# Editing a nanobody against AcpK

The target is the polyketide biosynthesis acyl-carrier-protein AcpK from Bacillus subtilis.

Target sequence: MDKQRIFEVLITNICEVLPELDGHRFEPEDQLVELGADSVDRAEIITMVLEDLSLKIPRIELSGVKNIGELAEVLYDKVQSA

Starting nanobody, numbered sequentially along the chain: QVQLVESGGGSVQAGGSLRLSCAASGSRVAALNFGWFRQAPGKEREGVAALFLVEDSTYYANSVKGRFTVSLDNAKNTVYLQMNSLKPEDTALYYCAAWPLRQNSLEALGRPDYWGQGTQVTVSA

This is the structural model for those sequences.
Amino acid sequence: MDKQRIFEVLITNICEVLPELDGHRFEPEDQLVELGADSVDRAEIITMVLEDLSLKIPRIELSGVKNIGELAEVLYDKVQSA
Amino acid sequence: QVQLVESGGGSVQAGGSLRLSCAASGSRVAALNFGWFRQAPGKEREGVAALFLVEDSTYYANSVKGRFTVSLDNAKNTVYLQMNSLKPEDTALYYCAAWPLRQNSLEALGRPDYWGQGTQVTVSA
Repeated sequence: MDKQRIFEVLITNICEVLPELDGHRFEPEDQLVELGADSVDRAEIITMVLEDLSLKIPRIELSGVKNIGELAEVLYDKVQSA
Repeated sequence: QVQLVESGGGSVQAGGSLRLSCAASGSRVAALNFGWFRQAPGKEREGVAALFLVEDSTYYANSVKGRFTVSLDNAKNTVYLQMNSLKPEDTALYYCAAWPLRQNSLEALGRPDYWGQGTQVTVSA
């Protein structure tokens, strides 16, 4: 599973939680907070992504990422290690 | 929802080749695995080939190993089945199918969540 596919899985879950972003052109530099995700939204997005990818890791391991590009990179690294 | 549209079926002589395509569209398409099934007249539908994307693994039925290749174009969300060295017993209605990425075992091949309409492949002797 390549990095681009991981990014698309992330995007599809962002749009599930924040449907107003359907049609938004996502860039790696986008930040979930600036896209309108509150703390509940961000937790829900992460939970759904981890479920889709069959990753059984605590959400705290994804803390500290600055934008959705960095999040996708960490998710990719975790998928490779699983 | 998800739509799967097959194309590329047709008639070919034994020993020939065909390439089937399945264009996937809809919400959450990125979160799917893909595979191909077939059903010959009077027989049960059987799994032919599948991609398990998280595991980076592929499945092939024993009857098609070495002759068929499944692949995915991520940019187009299009799944292909390259069928070489075709035999009359490969004659069937071929279906594209999809299921969630988290269902990454052969058990998932028994019950895909989404199906295409099917494309006919006929191989004459």

All structures and binding effects described here are computational predictions, not measurements.

## 1. L32Q

L32Q replaces a leucine in the binder's CDR1 with polar glutamine. The leucine makes no steady contact with the target. The predicted call: far worse.

The model can no longer place the nanobody on AcpK with confidence, and no lost contact accounts for that. The leucine may support the shape of CDR1 from within, a job that a polar amide would do poorly.

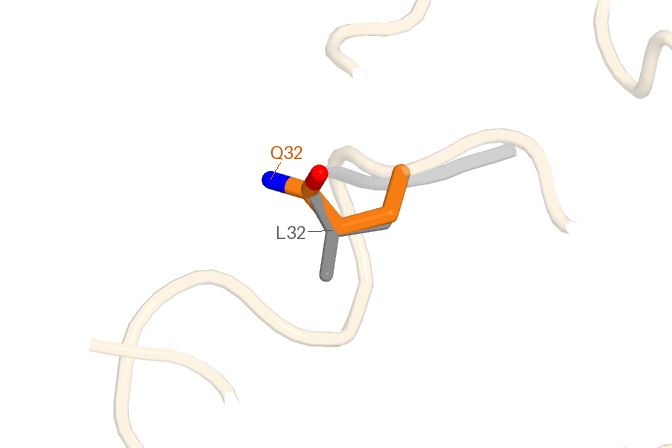
L32Q laid onto the parent's pose, with the old side chain gray and the new one orange; target residues, blue in these close-ups, are too far away to be drawn here. Only one of the repeated predictions is pictured each time, with dashes for its possible hydrogen bonds; the text follows the consensus of the predictions, so the two can differ.

## 2. N104F

N104F puts an aromatic ring in CDR3, where the binder's asparagine only grazes S54 in a target loop. For binding to AcpK, the prediction is strongly unfavorable.

No reliable pose emerges. Such a faint original contact explains little, though the loop may accommodate a small polar side chain more easily than a large hydrophobic one.

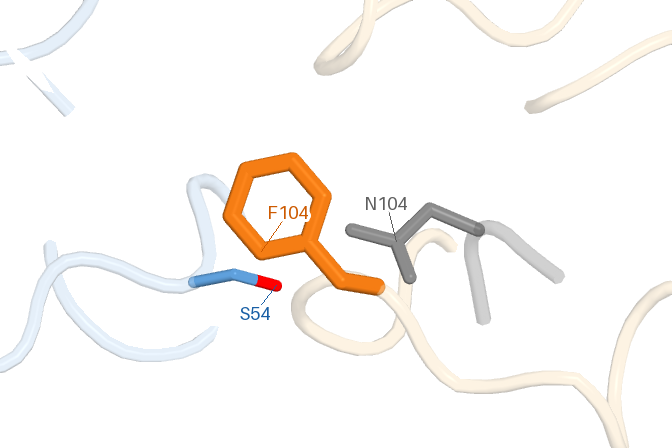
N104F laid onto the parent's pose, beside target S54.

## 3. D56L

D56L changes a CDR2 aspartate that hydrogen-bonds to the backbone of the target's M1. Built from the parent sequence, this variant is predicted to be a much weaker binder.

Its position on the target becomes uncertain. Leucine is close to aspartate in size but has no side-chain atoms that can form a hydrogen bond, so the edit probably removes an anchor at the start of the target chain.

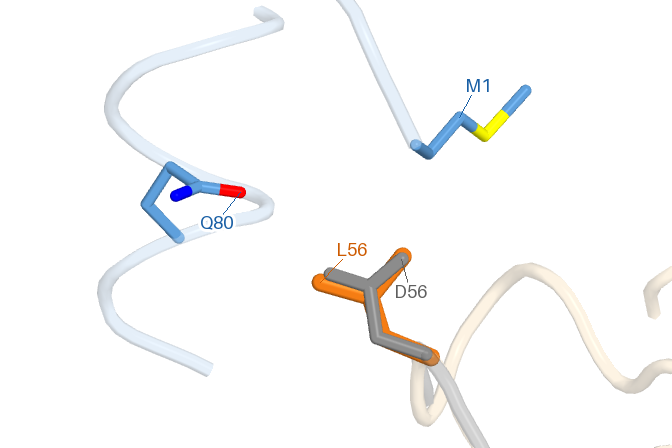
D56L laid onto the parent's pose, with target M1 and Q80.

## 4. E55K

E55K reverses the charge of a CDR2 glutamate that has no lasting contact with AcpK. The computed call: better.

The new lysine hydrogen-bonds to the backbone of A82, the target's last residue. Its long, flexible side chain ends in a hydrogen-bond donor, well suited to reaching an exposed backbone oxygen. A positive charge may also be more welcome than a negative one near the end of this acidic protein. E55K joins the parent sequence.

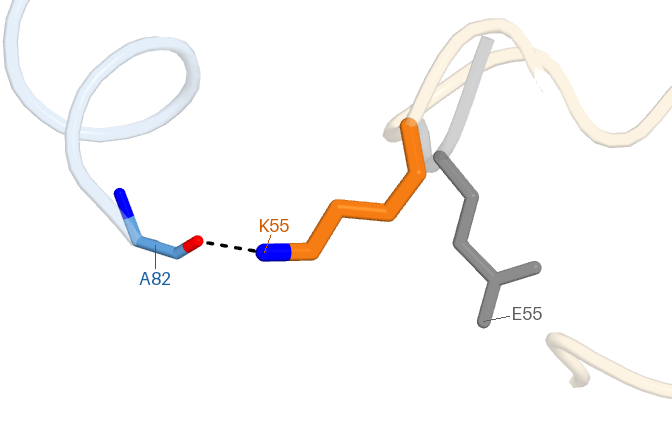
E55K beside target A82.

## 5. K55V

K55V swaps the newly added lysine, which bonds to the backbone of target A82, for valine. The modelled effect on binding is strongly unfavorable.

The complex has no dependable pose. Valine is short and cannot donate a side-chain hydrogen bond, but that seems an incomplete explanation, since the original glutamate managed without the A82 contact. A branched hydrophobic residue may also suit this part of the loop poorly. The lysine stays.

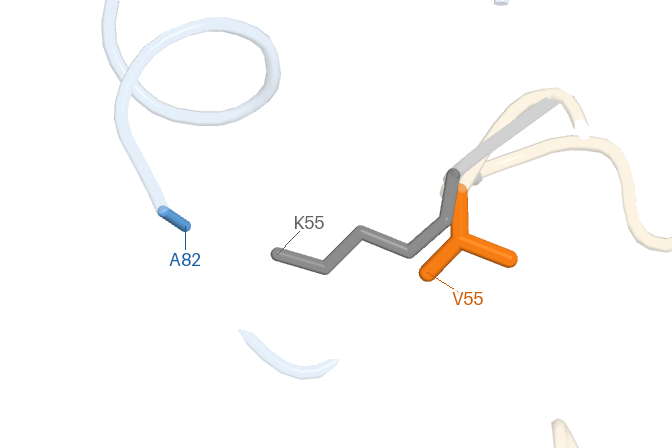
K55V laid onto the parent's pose, near target A82.

## 6. R28Y

R28Y replaces a CDR1 arginine that hydrogen-bonds to the target's N13 and forms a salt bridge with its D52, both helical residues. Compared with the parent sequence, the variant is expected to bind far more weakly.

The model settles on no convincing arrangement. Tyrosine is large and can make hydrogen bonds, but it has no positive charge to pair with aspartate. Losing that pairing is a likely cause.

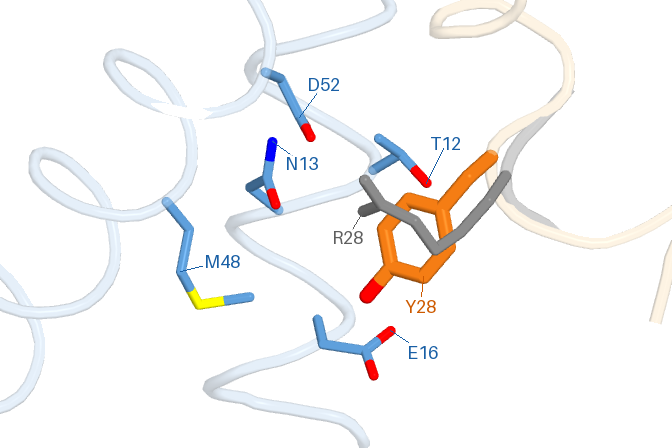
R28Y laid onto the parent's pose, with target T12, N13, E16, M48 and D52.

## 7. N104Y

N104Y returns to the CDR3 asparagine that brushes target S54, this time with tyrosine. The predicted call: worse.

Tyrosine makes only the same glancing contact, so its extra bulk adds no useful packing. The setback is smaller than with phenylalanine, perhaps because the hydroxyl restores some polarity. Neither ring matches asparagine, which remains in the parent sequence.

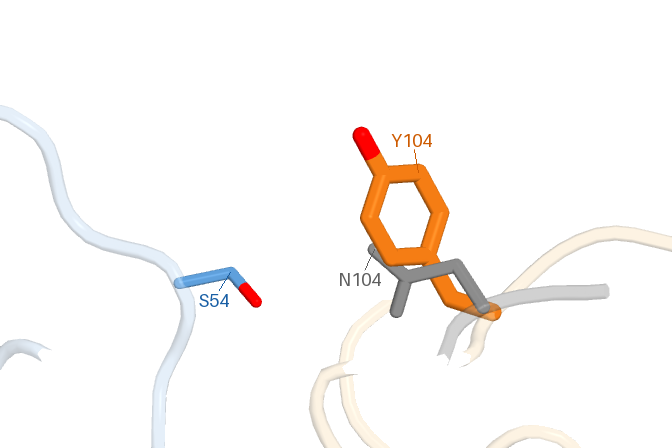
N104Y beside target S54.

## 8. V54F

V54F enlarges a CDR2 valine that, in the current parent, lightly touches the target's M1, L53 and V79. The computed effect on binding is strongly unfavorable.

Phenylalanine packs against V79, but elsewhere the binder's framework residue N77 loses its hydrogen bond to target R5. Hydrophobic chemistry makes sense among these neighbors, so shape is the likelier problem. A rigid ring may need enough room to nudge the nanobody away from its other contacts.

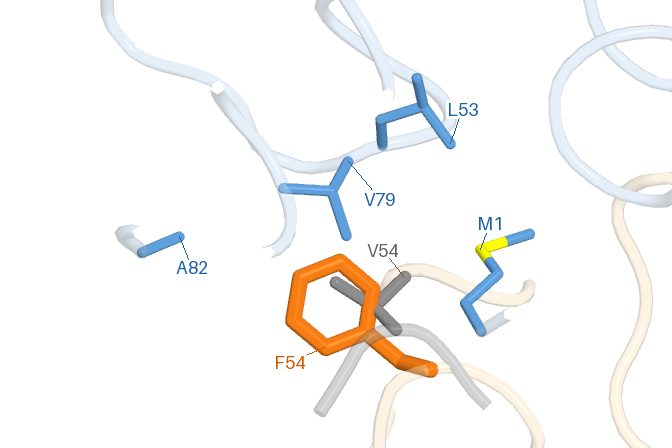
V54F among target M1, L53, V79 and A82.

## 9. L101V

L101V shortens a CDR3 leucine that packs against the target's M1. Made from the parent sequence, this variant is a much weaker binder in the prediction.

Valine still packs against M1, so the contacts alone do not explain the drop. It is shorter and branches closer to the backbone, which could leave a looser fit or change the shape of CDR3.

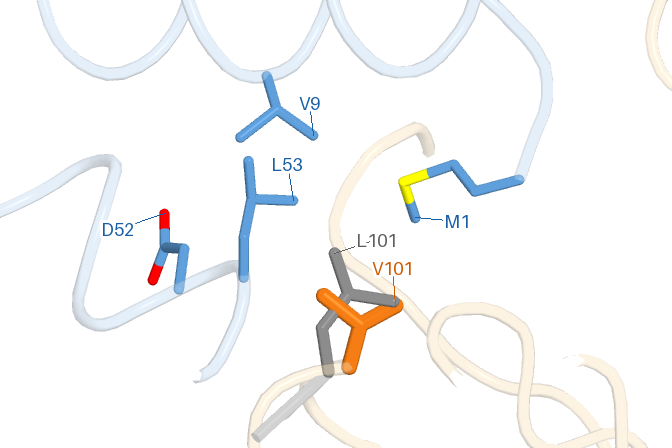
L101V with target M1, V9, D52 and L53.

## 10. R28N

R28N puts a small polar residue in place of the CDR1 arginine that engages target N13 and D52. The modelled call: worse.

Asparagine just skims target T12, and both the hydrogen bond and the salt bridge are gone. It is less damaging than tyrosine, but polarity alone does not appear to be enough. The site probably calls for arginine's reach and positive charge.

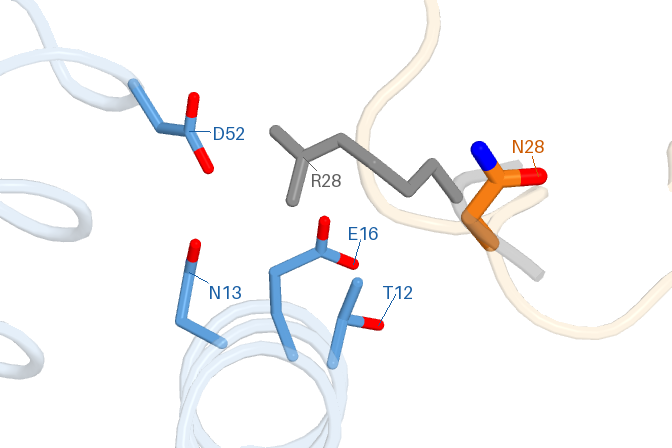
R28N with target T12, N13, E16 and D52.

## 11. V54I

V54I adds a single carbon to the CDR2 valine that sits loosely against target M1, L53 and V79. For binding to AcpK, the prediction is favorable.

Isoleucine packs against the target's helical L53, firming up a marginal contact. It keeps valine's branching while reaching a little farther. Taken with the phenylalanine result, this suggests a hydrophobic space with room for only modest growth. The parent sequence now carries E55K/V54I.

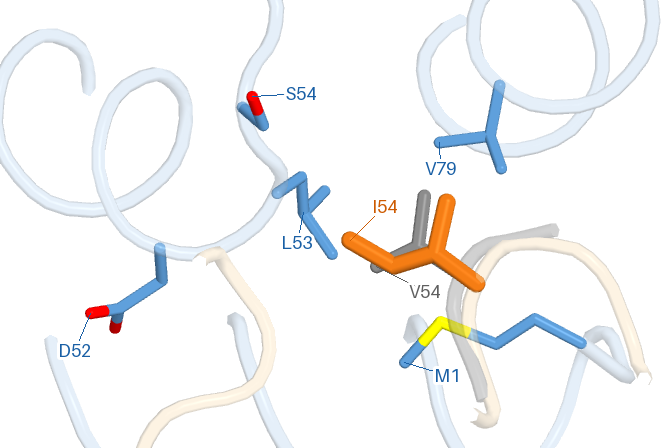
V54I with target M1, D52, L53, S54 and V79.

## 12. L101Y

L101Y introduces tyrosine at the CDR3 leucine that rests on target M1. Against the updated parent sequence, the variant is predicted to bind much more weakly.

The nanobody shifts on the target. Tyrosine packs against V9, T12 and D52 and hydrogen-bonds to N13 and D52. The binder's R102 gains a hydrogen bond to target N13 and a salt bridge with E16, and its N74 now packs against target D2.

In exchange, binder R28 loses its bonds to N13 and D52, and binder A30 stops packing on target V9. The ring apparently does not fit where leucine did, and the new contacts seem not to repay the rearrangement. With valine also faring poorly, leucine looks like the best size of those tried.

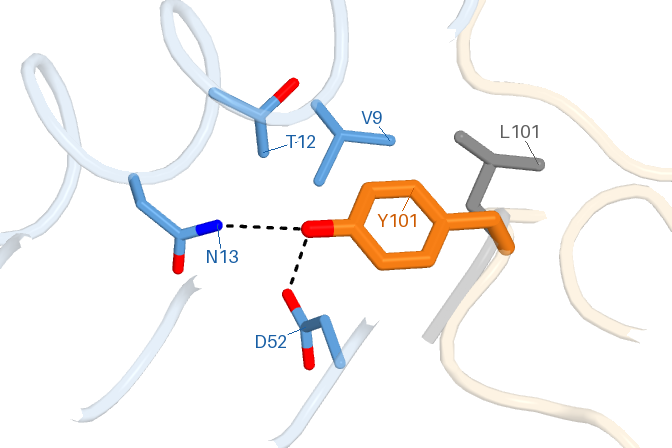
L101Y with the old binder laid onto the new pose, showing target V9, T12, N13 and D52.

## 13. A31I

A31I enlarges a CDR1 alanine that makes only light contact with target V9 and D52. The computed call: no real difference.

Isoleucine packs against V9, T12 and D52, while the binder's nearby R28 loses its hydrogen bond to N13 and its salt bridge with D52. The two side chains may compete for the same patch, with added packing roughly offsetting the lost polar bonds. The parent sequence keeps alanine.

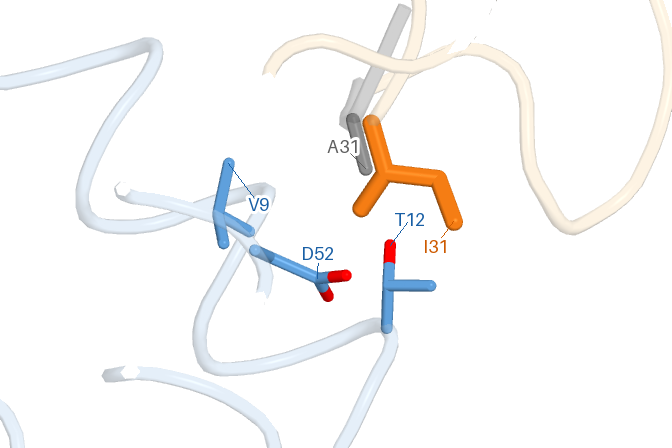
A31I with target V9, T12 and D52.

## 14. R102E

R102E reverses the charge of a CDR3 arginine that, in the current parent, forms a salt bridge with target D52. The predicted effect on binding is strongly unfavorable.

The model finds no trustworthy way to seat the variant. Glutamate would face the acidic pair E51 and D52 on the target, so an attraction probably turns into a repulsion.

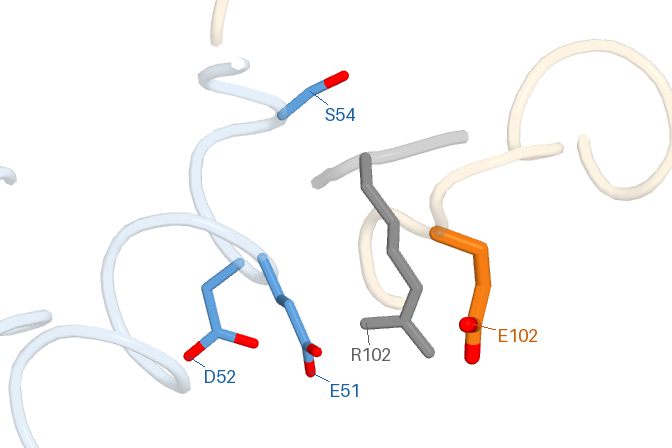
R102E laid onto the parent's pose, with target E51, D52 and S54.

## 15. A30W

A30W places tryptophan in CDR1, where alanine packs against target E8 and V9 and hydrogen-bonds through its backbone to R5. Built from the parent sequence, this variant is the stronger predicted binder.

The backbone bond survives, and the ring packs against R5 and E8 rather than E8 and V9. Across the interface, binder R102 gains a backbone-to-backbone hydrogen bond with target D52.

Although arginine and glutamate have charged tips, their carbon stems offer a surface for a flat ring to lie on. Tryptophan probably exploits that surface along the helix, and may help the whole nanobody settle. The parent sequence becomes E55K/V54I/A30W.

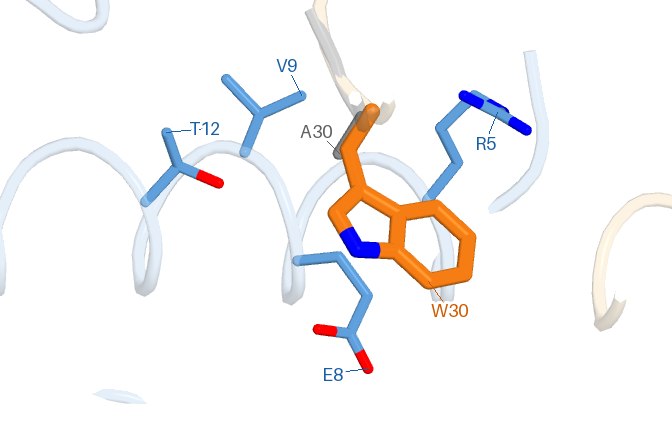
A30W with target R5, E8, V9 and T12.

## 16. R102Y

R102Y replaces the CDR3 arginine that now packs against target S54 and holds D52 through a salt bridge and a backbone hydrogen bond. The modelled call: far worse.

No well-defined complex results. Tyrosine could in principle keep the backbone bond, but it cannot form the salt bridge. Since a neutral replacement fares badly too, the glutamate result probably reflects more than repulsion: arginine itself appears to matter.

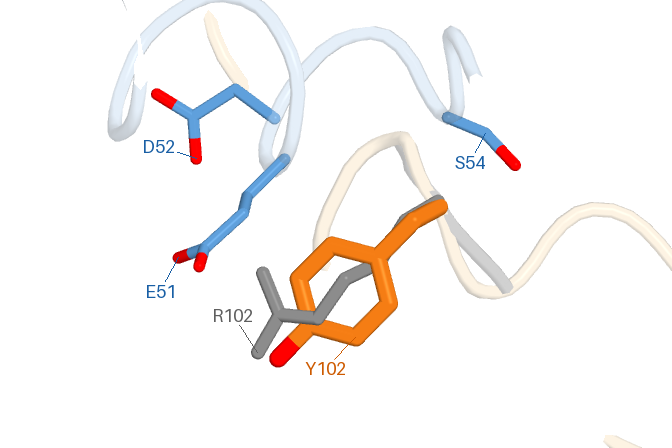
R102Y laid onto the parent's pose, with target E51, D52 and S54.

## 17. R28S

R28S cuts the CDR1 arginine back to serine. In this parent, the arginine packs against target T12 and E16, hydrogen-bonds to N13, and forms salt bridges with E16 and D52. For binding to AcpK, the prediction is strongly unfavorable.

The binding arrangement is left unresolved. Serine is uncharged and probably much too short to span these residues. As with tyrosine and asparagine, it seems unable to supply the reach and charge that arginine combines.

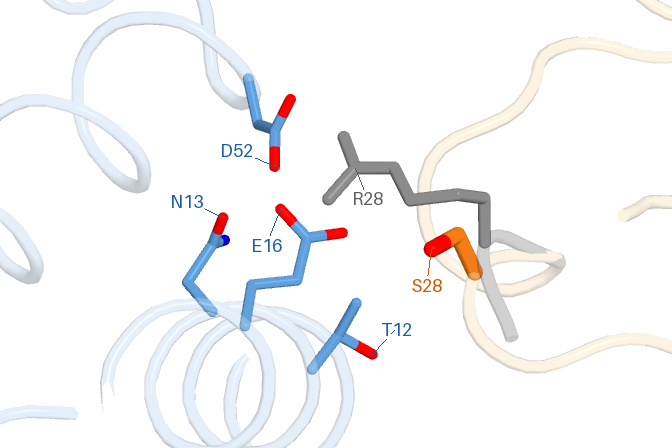
R28S laid onto the parent's pose, with target T12, N13, E16 and D52.

## 18. K55R

K55R exchanges one positive residue for another in CDR2, where the lysine now only grazes target A82. The variant is predicted to bind about as well as the parent sequence.

Arginine hydrogen-bonds to the backbone of A82, as lysine did when first introduced. Regaining that bond brings no clear benefit, which suggests that a long, positive side chain matters more here than the particular bond. Lysine is retained.

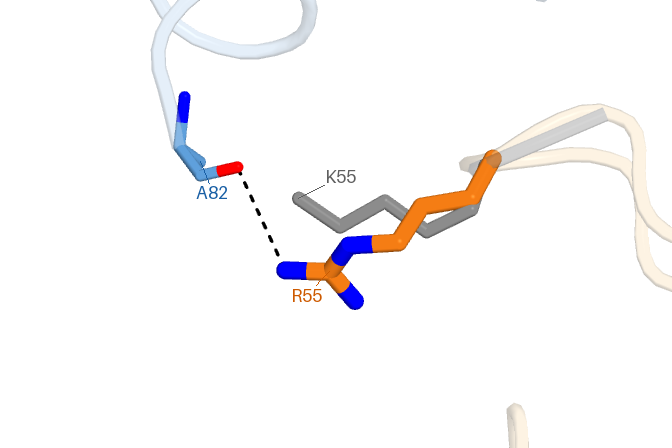
K55R beside target A82.

## The resulting design

The best design overall is A30W/V54I/E55K. It is predicted to bind far better than the starting nanobody, and its interface is modelled with confidence.

Final sequence: QVQLVESGGGSVQAGGSLRLSCAASGSRVWALNFGWFRQAPGKEREGVAALFLIKDSTYYANSVKGRFTVSLDNAKNTVYLQMNSLKPEDTALYYCAAWPLRQNSLEALGRPDYWGQGTQVTVSA

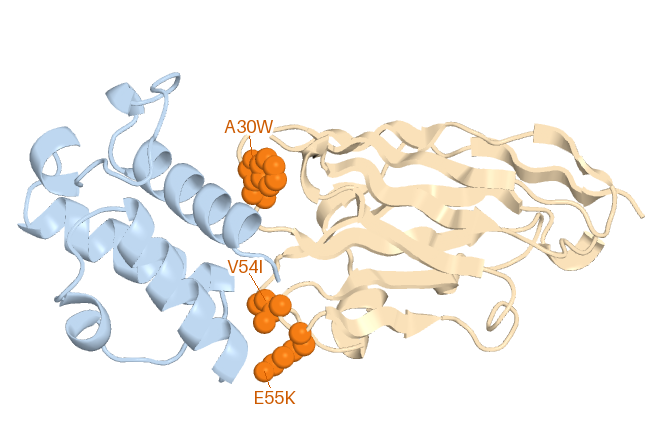
The whole final complex, with the target pale blue, the binder pale orange and the side chains that differ from the start shown as orange spheres.

## What AcpK wants from a binder

The predictions favor arginines facing the target's acidic helical surface. Binder R28 reaches N13, E16 and D52, while binder R102 also pairs with D52, and every replacement tried at either position lowers predicted binding. At binder position 55, near the target's last residue, lysine and arginine serve about equally well.

For packing, they favor side chains matched to the available space: a broad tryptophan at binder position 30 over target R5 and E8, isoleucine at 54 against target L53, and leucine at 101 against target M1.

Polar contacts hold the start of the target chain. Binder D56 bonds to the backbone of M1 and appears to need its hydrogen-bonding side chain. Binder L53 also bonds to that backbone, framework N74 bonds to target D2 and R5, and framework N77 bonds to R5, though these binder residues were never varied.

The predictions argue against aromatic rings at binder positions 54, 101 and 104, valine at 55 or 101, and glutamine in place of L32, even though that leucine has no steady target contact. Above all, they favor added packing that preserves the existing polar bonds, since contacts gained by displacing R28 bring no predicted improvement.